User: The target is an SH3 domain-containing protein from Cyanophyceae.

Target sequence: MFVSLLLMASMSWTPIPELAGQGVVLSQRIGDGVGEACRRVAIATDQTLYLYPRPVMTGDGNTRGETAIVGVFSDEQIQLLRANVPGVDGDDRFWHEIVDSIGNRGYILAFDPTTGQSTLRFCP

Starting minibinder: QNIDLSKVPEDEGARNAAVQELVDLIKAGDLKAAQELMQAILKYFESAKAAAILDQAVEEAAKKYFKDKKFRKDFAEVHGMLEQKIIALENQ

This is the structural model for those sequences.
């Protein structure tokens, strides 16, 4: 299992895009359509999470940190790449590695900094 | 205690009992036992839909303990095993 961390060829977490549009595979794109592992951002409608290039940030996550790429909003559809990644560089939180709805790849908090609840739910 | 783990994917009672045992082990601080139980449970999952139902039950049962930082850290480790299984099933 641990050695499997290096099988980029066989355990790719997303289907290869050139397979899209094969009529027989439409249900496989669900996770759907956005690629595999479809999730929705499950935060309050007046809250914003932020996407970071690494699983680390200064602050509590309720305000935009200085390395934030973009905001990630309530009910936004995203692709989950890796769940519950531990923080780096002394960050003691957990992060999800995702691709956001417009194609940015990065990390969001796995747990809401105010409520402690999961920041993602399953599609649709 | 006497949970038939092979029934967890499809039987709500067995699933609820397994979920409660997972949460109880994390609350007790026995991370290793919680991880071993989750590993044993996941052996019986072949469907992303069934695994997502388990995930929702686990999160619902755990959410009232998330104010406890120790609980949240240990939960993330155990829950990460389940999420990784779901991602693998969704990608196959």
């Amino acid at each position: 299992m641990f050695v499997s961390l290096l099988l980029m060829a066989s355990m790719s977490w997303t289907p290869i895009p050139e397979l899209a549009g094969q009529g027989v595979v439409l249900s496989q794109r669900i996770g759907d359509g956005v690629g595999e592992a479809c999730r929705r951002v499950a935060i309050a409608t007046d809250q914003t999470l932020y996407l970071y290039p690494r699983p680390v940030m200064t602050g509590d996550g309720n305000t935009r940190g200085e390395t934030a790429i973009v905001g990630v909003f309530s009910d936004e559809q995203i692709q989950l790449l890796r769940a519950n990644v531990p923080g780096v560089d002394g960050d003691d939180r957990f992060w999800h590695e995702i691709v956001d709805s417009i194609g940015n790849r990065g990390y969001i908090l796995a747990f809401d900094p105010t409520t402690g609840q999961s920041t993602l739910r399953f599609c649709p | 205690q006497n949970i038939d783990l092979s029934k967890v994917p499809e039987d709500e009672g067995a699933r609820n009992a397994a979920v409660q045992e997972l949460v109880d082990l994390i609350k007790a601080g026995d991370l290793k036992a919680a991880q071993e139980l989750m590993q044993a449970i996941l052996k019986y999952f072949e469907s992303a839909k069934a695994a997502a139902i388990l995930d929702q039950a686990v999160e619902e049962a755990a959410k009232k303990y998330f104010k406890d930082k120790k609980f949240r850290k240990d939960f993330a480790e155990v829950h990460g095993m389940l999420e990784q299984k779901i991602i693998a099933l969704e990608n196959q």

All structures and binding changes here are computed predictions, not lab measurements.

Does the binder swap E90L help or hurt?

Model: It hurts predicted binding badly. In helix 4, E90 forms a salt bridge with the target's R39, and with leucine there the binder has no reliable placement. Losing the charge pair is a likely cause.

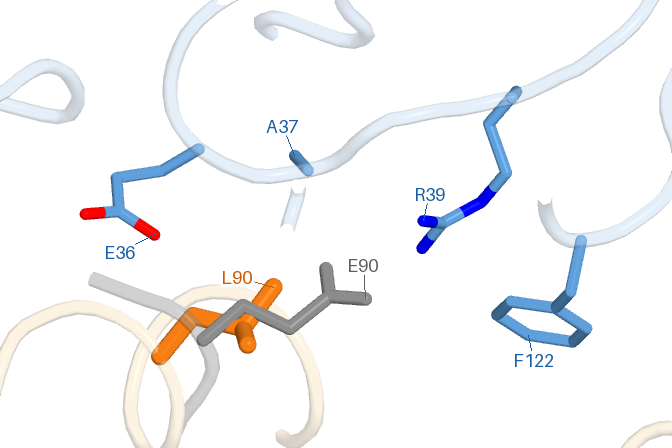
E90L is overlaid on the earlier pose, with the old side chain gray, the new one orange, and target residues including R39 and F122 blue. The close-ups each come from a single predicted structure, whose polar contacts are dashed; the discussion ignores those that don't recur across predictions.

User: Predict the consequence of E59T with I87Y for target engagement.

Model: Probably much weaker engagement. The binder's E59 only grazes the target's S118, while I87 rests against target residues A37 and L80. No clear pose emerges for this design. Tyrosine may be too bulky, but either swap could be responsible.

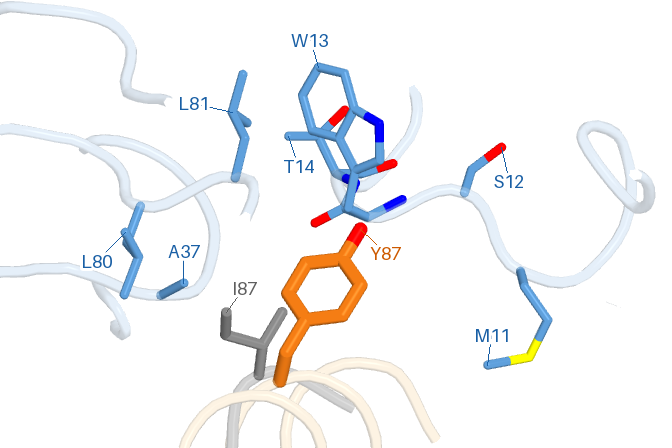
I87Y is laid onto the earlier pose near the target's W13, A37 and L80.

User: Does Q92V improve complementarity at the interface?

Model: No, predicted binding worsens, and the pose becomes uncertain. Q92 ends the binder chain and has no lasting contact with the target, so the contacts don't explain the loss.

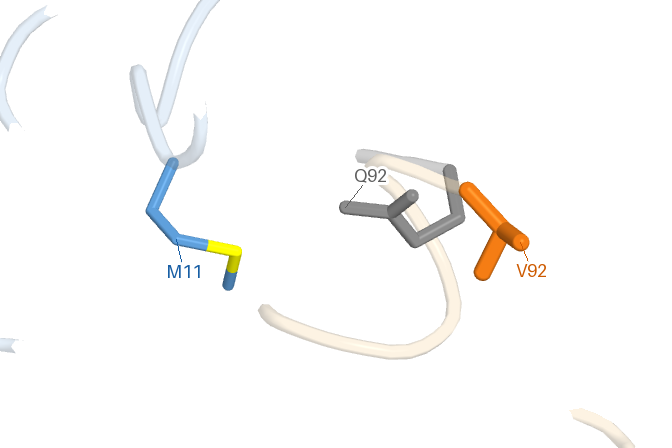
Q92V appears on the earlier pose beside the target's M11.

User: Do E59K and E90Q together help or hurt?

Model: They hurt considerably in the prediction, leaving no dependable pose. E59K reverses a charge near the target's S118, and E90Q removes the charge that pairs with the target's R39. The broken salt bridge is a plausible cause, though the swaps aren't separated.

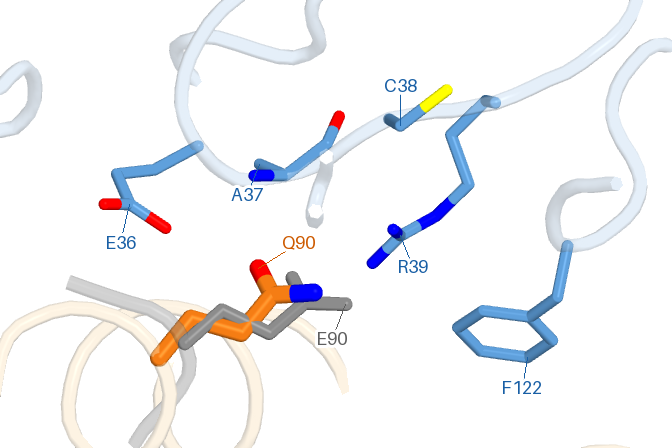
E90Q is overlaid on the earlier pose near the target's A37 and R39.

User: What does K69R do to target engagement?

Model: It probably weakens it. The binder's K69 forms a salt bridge with the target's D92. Arginine keeps the charge, yet the design has no settled placement, so side-chain shape may matter too.

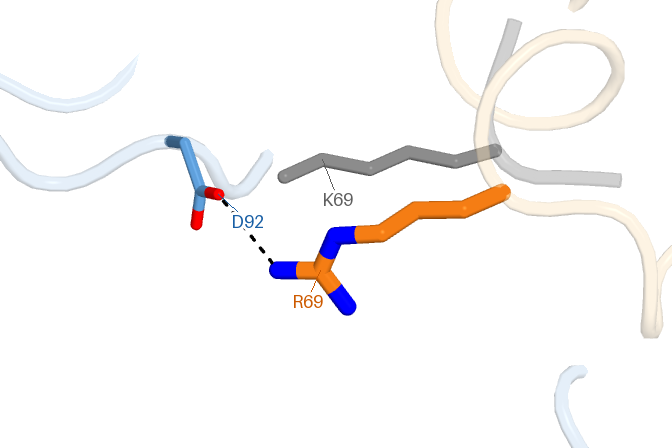
K69R is shown with the target's D92.

User: Does F75D improve the fit?

Model: No, modelled binding worsens sharply. In helix 4, F75 lies against the target's F111. Aspartate puts a charge beside that aromatic ring in place of a nonpolar partner, which may be why no convincing complex emerges.

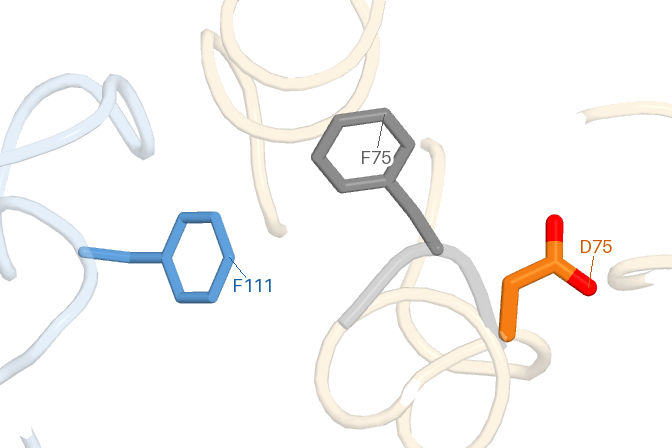
F75D is laid onto the earlier pose beside the target's F111.

User: Does A52G with E83K help or hurt?

Model: It is predicted to hurt greatly, with no clear pose. The binder's A52 touches the target's F122, while E83 pairs with the target's R39 and touches its A83. Glycine may loosen helix 3 and lysine may repel R39, but neither can be singled out.

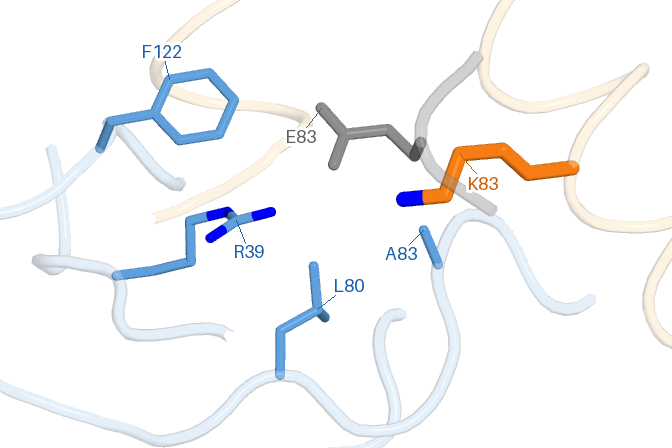
E83K appears on the earlier pose near the target's R39 and A83.

User: Predict the consequence of A50D with E83D.

Model: Probably far weaker engagement, and the placement is unreliable. The binder's A50 has no regular partner on the target. Aspartate at 83 keeps the charge but may be too short to reach the target's R39, although A50D could also do harm.

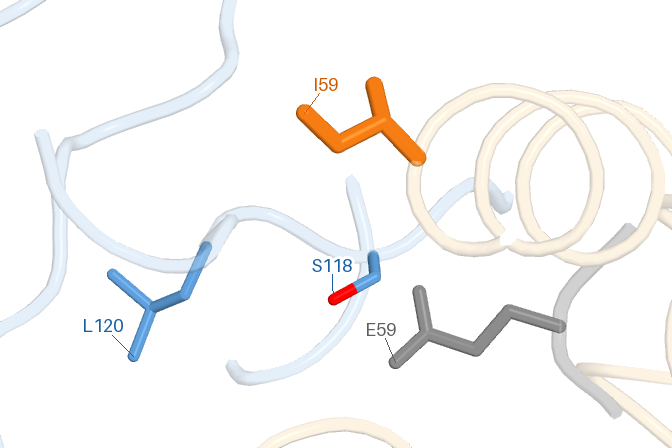
E83D is overlaid on the earlier pose near the target's R39, A83 and N84.

User: Does E90K improve complementarity?

Model: No, predicted binding worsens, and the pose is unresolved. A positive side chain replaces the acid paired with the target's R39. Together with E90L, this suggests that binder position 90 needs a negative charge.

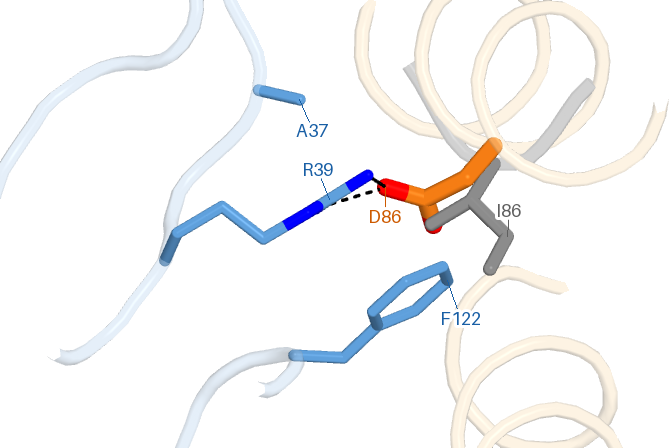
E90K is laid onto the earlier pose by the target's E36, A37 and R39.

User: Does I86D help or hurt?

Model: Neither, as predicted binding stays about level. Like isoleucine, aspartate touches the target's F122, and it adds a salt bridge to the target's R39. The pose shifts, and the binder gains hydrogen bonds from E59 to the target's S118, and from E90 and N91 to the target backbone at C38 and E36.

However, the binder's H79 loses its hydrogen bond to the target's N84, and I87 leaves the target's L80. Gains and losses seem to cancel, and the starting design remains the running best.

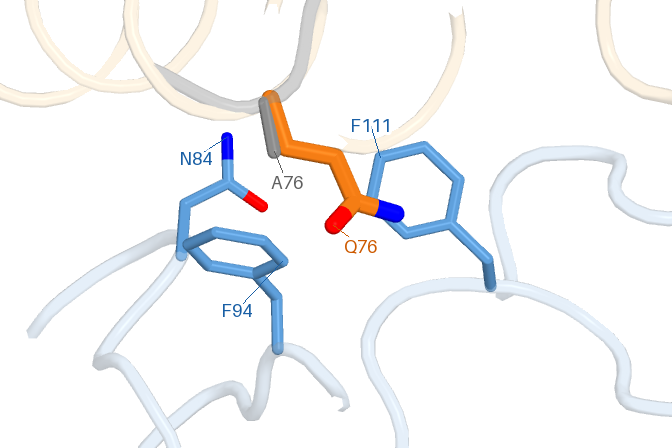
I86D is shown near the target's A37, R39 and F122, with the old binder laid onto the new pose.

User: How does A76Q affect target engagement?

Model: It probably weakens it severely. The binder's A76 nestles among the target's N84, F94 and F111, with a backbone hydrogen bond to that N84. Glutamine gives no trustworthy pose, which suggests there is room only for a small side chain.

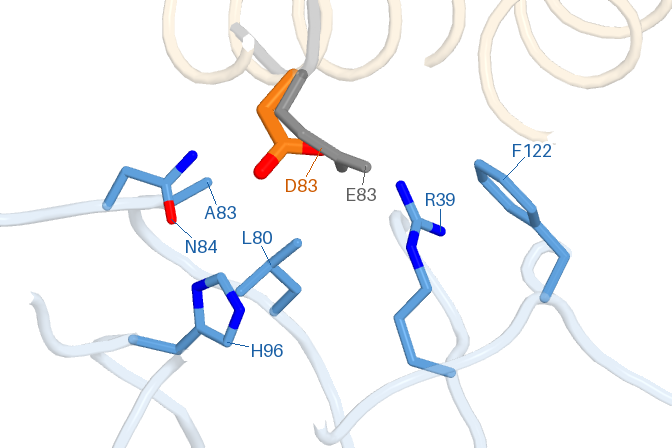
A76Q appears on the earlier pose among the target's N84, F94 and F111.

User: Does F66A improve complementarity?

Model: Yes, predicted binding improves greatly. From a binder loop, F66 contacts the target's F111, G116 and Q117. Alanine keeps only G116, but the binder's K67 now reaches the target's T115, and its R72 also meets G116. The smaller residue may let neighbors settle against this target loop. This design becomes the running best.

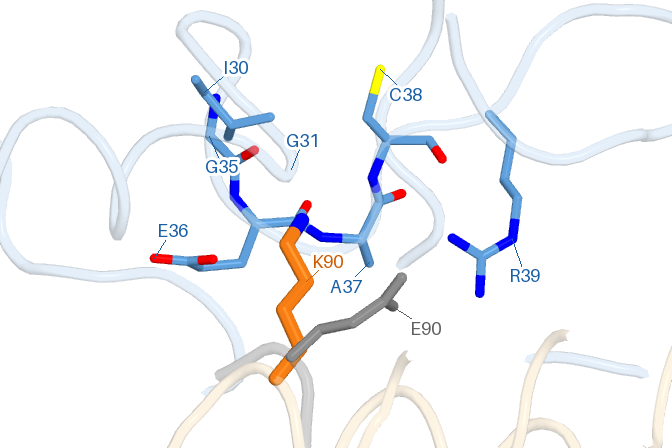
F66A is shown with the target's F111, T115, G116 and Q117.

User: Does A66R help or hurt?

Model: It hurts modelled binding a great deal. Alanine sits against the target's G116, whereas arginine only brushes G116 and Q117. The pose shifts, separating the binder's K63 and K67 from the target's Q117 and T115. As with phenylalanine, bulk seems unwelcome here, so A66 stays.

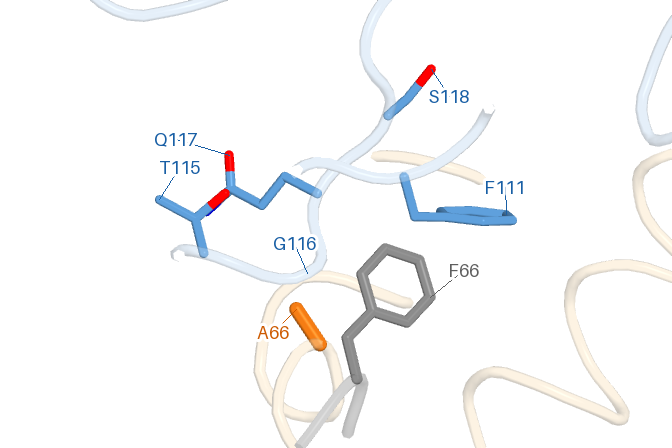
A66R is shown by the target's T115, G116 and Q117, with the old binder laid onto the new pose.

User: Predict the consequence of R72M.

Model: Probably stronger engagement. The binder's R72 touches the target's F111 and G116. Methionine retains only F111, and the binder's K67 loses the target's T115. An uncharged, flexible side chain may suit the aromatic ring well enough to outweigh those losses. R72M joins F66A in the running best.

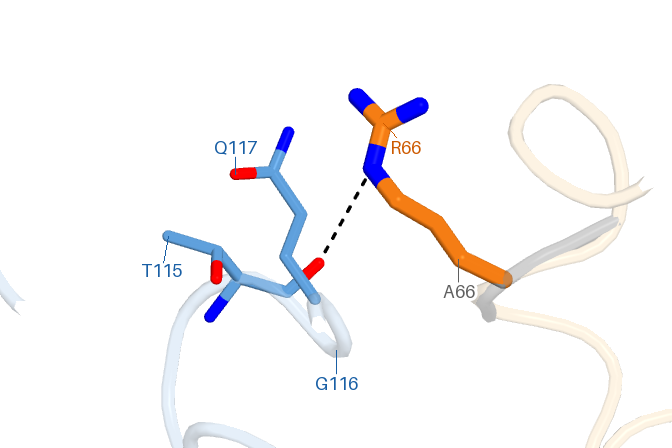
R72M is shown with the target's F111 and G116.

User: Does I87E improve the fit?

Model: No, predicted binding falls steeply. In the running best, I87 lies against the target's L80 and R82. Glutamate could in principle pair with that arginine, but no reliable pose results, suggesting that nonpolar packing matters more here.

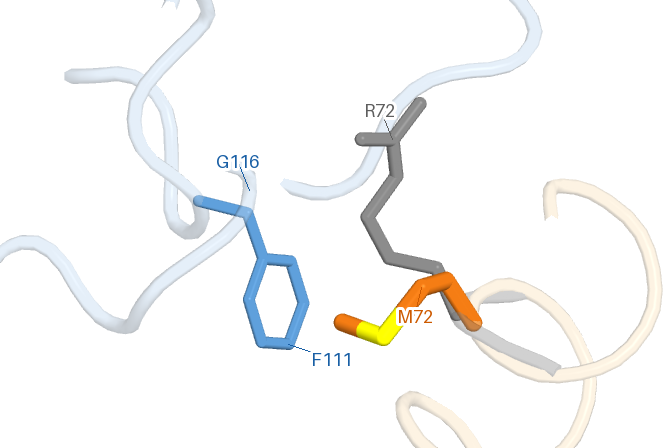
I87E is overlaid on the earlier pose near the target's L80 and R82.

User: Do K64P and Q84N together help or hurt?

Model: They help predicted binding. Binder loop position 64 has no lasting target contact as either lysine or proline. At binder position 84, asparagine keeps glutamine's hydrogen bond to the backbone of the target's A83 and also rests against that residue. The shorter amide may fit more snugly, though this design alone can't assign credit. Both swaps enter the running best.

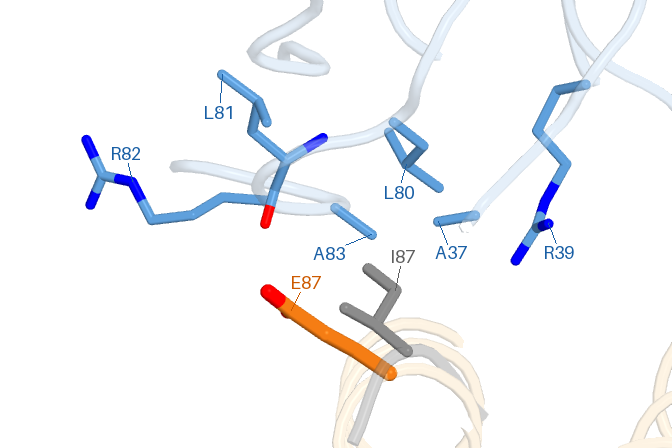
Q84N is shown by the target's R82 and A83, with the old binder laid onto the new pose.

User: Predict the consequence of the binder swap N84Q, keeping P64.

Model: Probably weaker engagement. The hydrogen bond and packing with the target's A83 disappear, and the binder's I87 loses the target's A37. This isolates position 84 and supports asparagine there, at least alongside P64.

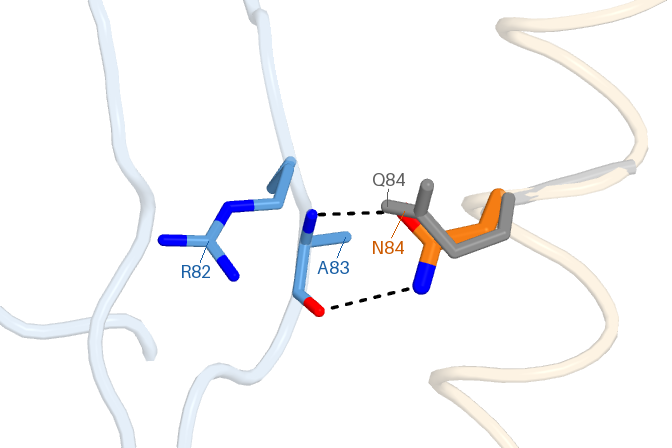
N84Q is shown with the target's R82 and A83.

User: Going back to the starting design, does E59I improve complementarity?

Model: No, predicted binding is worse than the start's. In helix 3, E59 only skims the target's S118, and isoleucine leaves the pose uncertain. So faint a contact doesn't explain the loss.

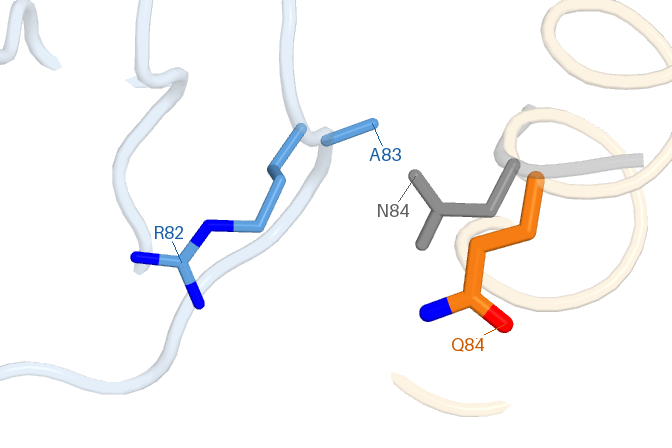
E59I is laid onto the earlier pose near the target's S118 and L120.

User: Which design is best overall?

Model: The one carrying K64P, F66A, R72M and Q84N. Its interface is modelled with confidence, and it is predicted to bind far better than the start.

Final sequence: QNIDLSKVPEDEGARNAAVQELVDLIKAGDLKAAQELMQAILKYFESAKAAAILDQAVEEAAKPYAKDKKFMKDFAEVHGMLENKIIALENQ

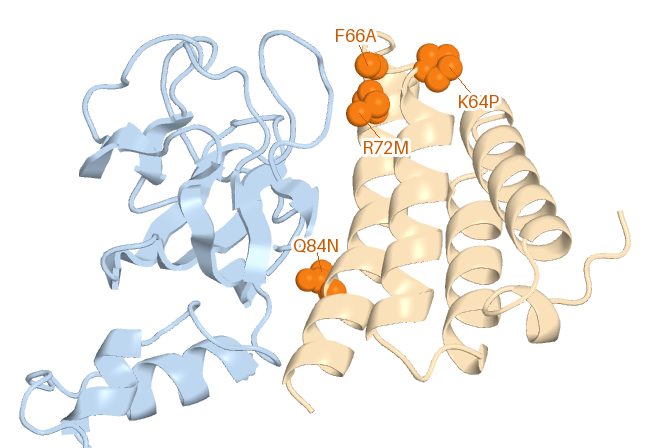
The final complex shows the target in pale blue and the binder in pale orange, with side chains that differ from the start as orange spheres.

User: What does this target want from a binder?

Model: The predictions favor an interface carried mainly by helix 4. Nonpolar M72 and F75 meet the target's F111, small A76 fits by the target's F94 and F111, and I87 covers the target's A37, L80 and R82. An acid at 90 pairs with the target's R39, H79 hydrogen-bonds to the target's N84, and a short amide at binder position 84 reaches the backbone of the target's A83. Position 86, against the target's F122, tolerates isoleucine or aspartate. Outside that helix, alanine at 66 suits the target's loop around G116.

The predictions disfavor bulk at binder positions 66 and 76, acids at 75 and 87, and removing or reversing the charge at 90.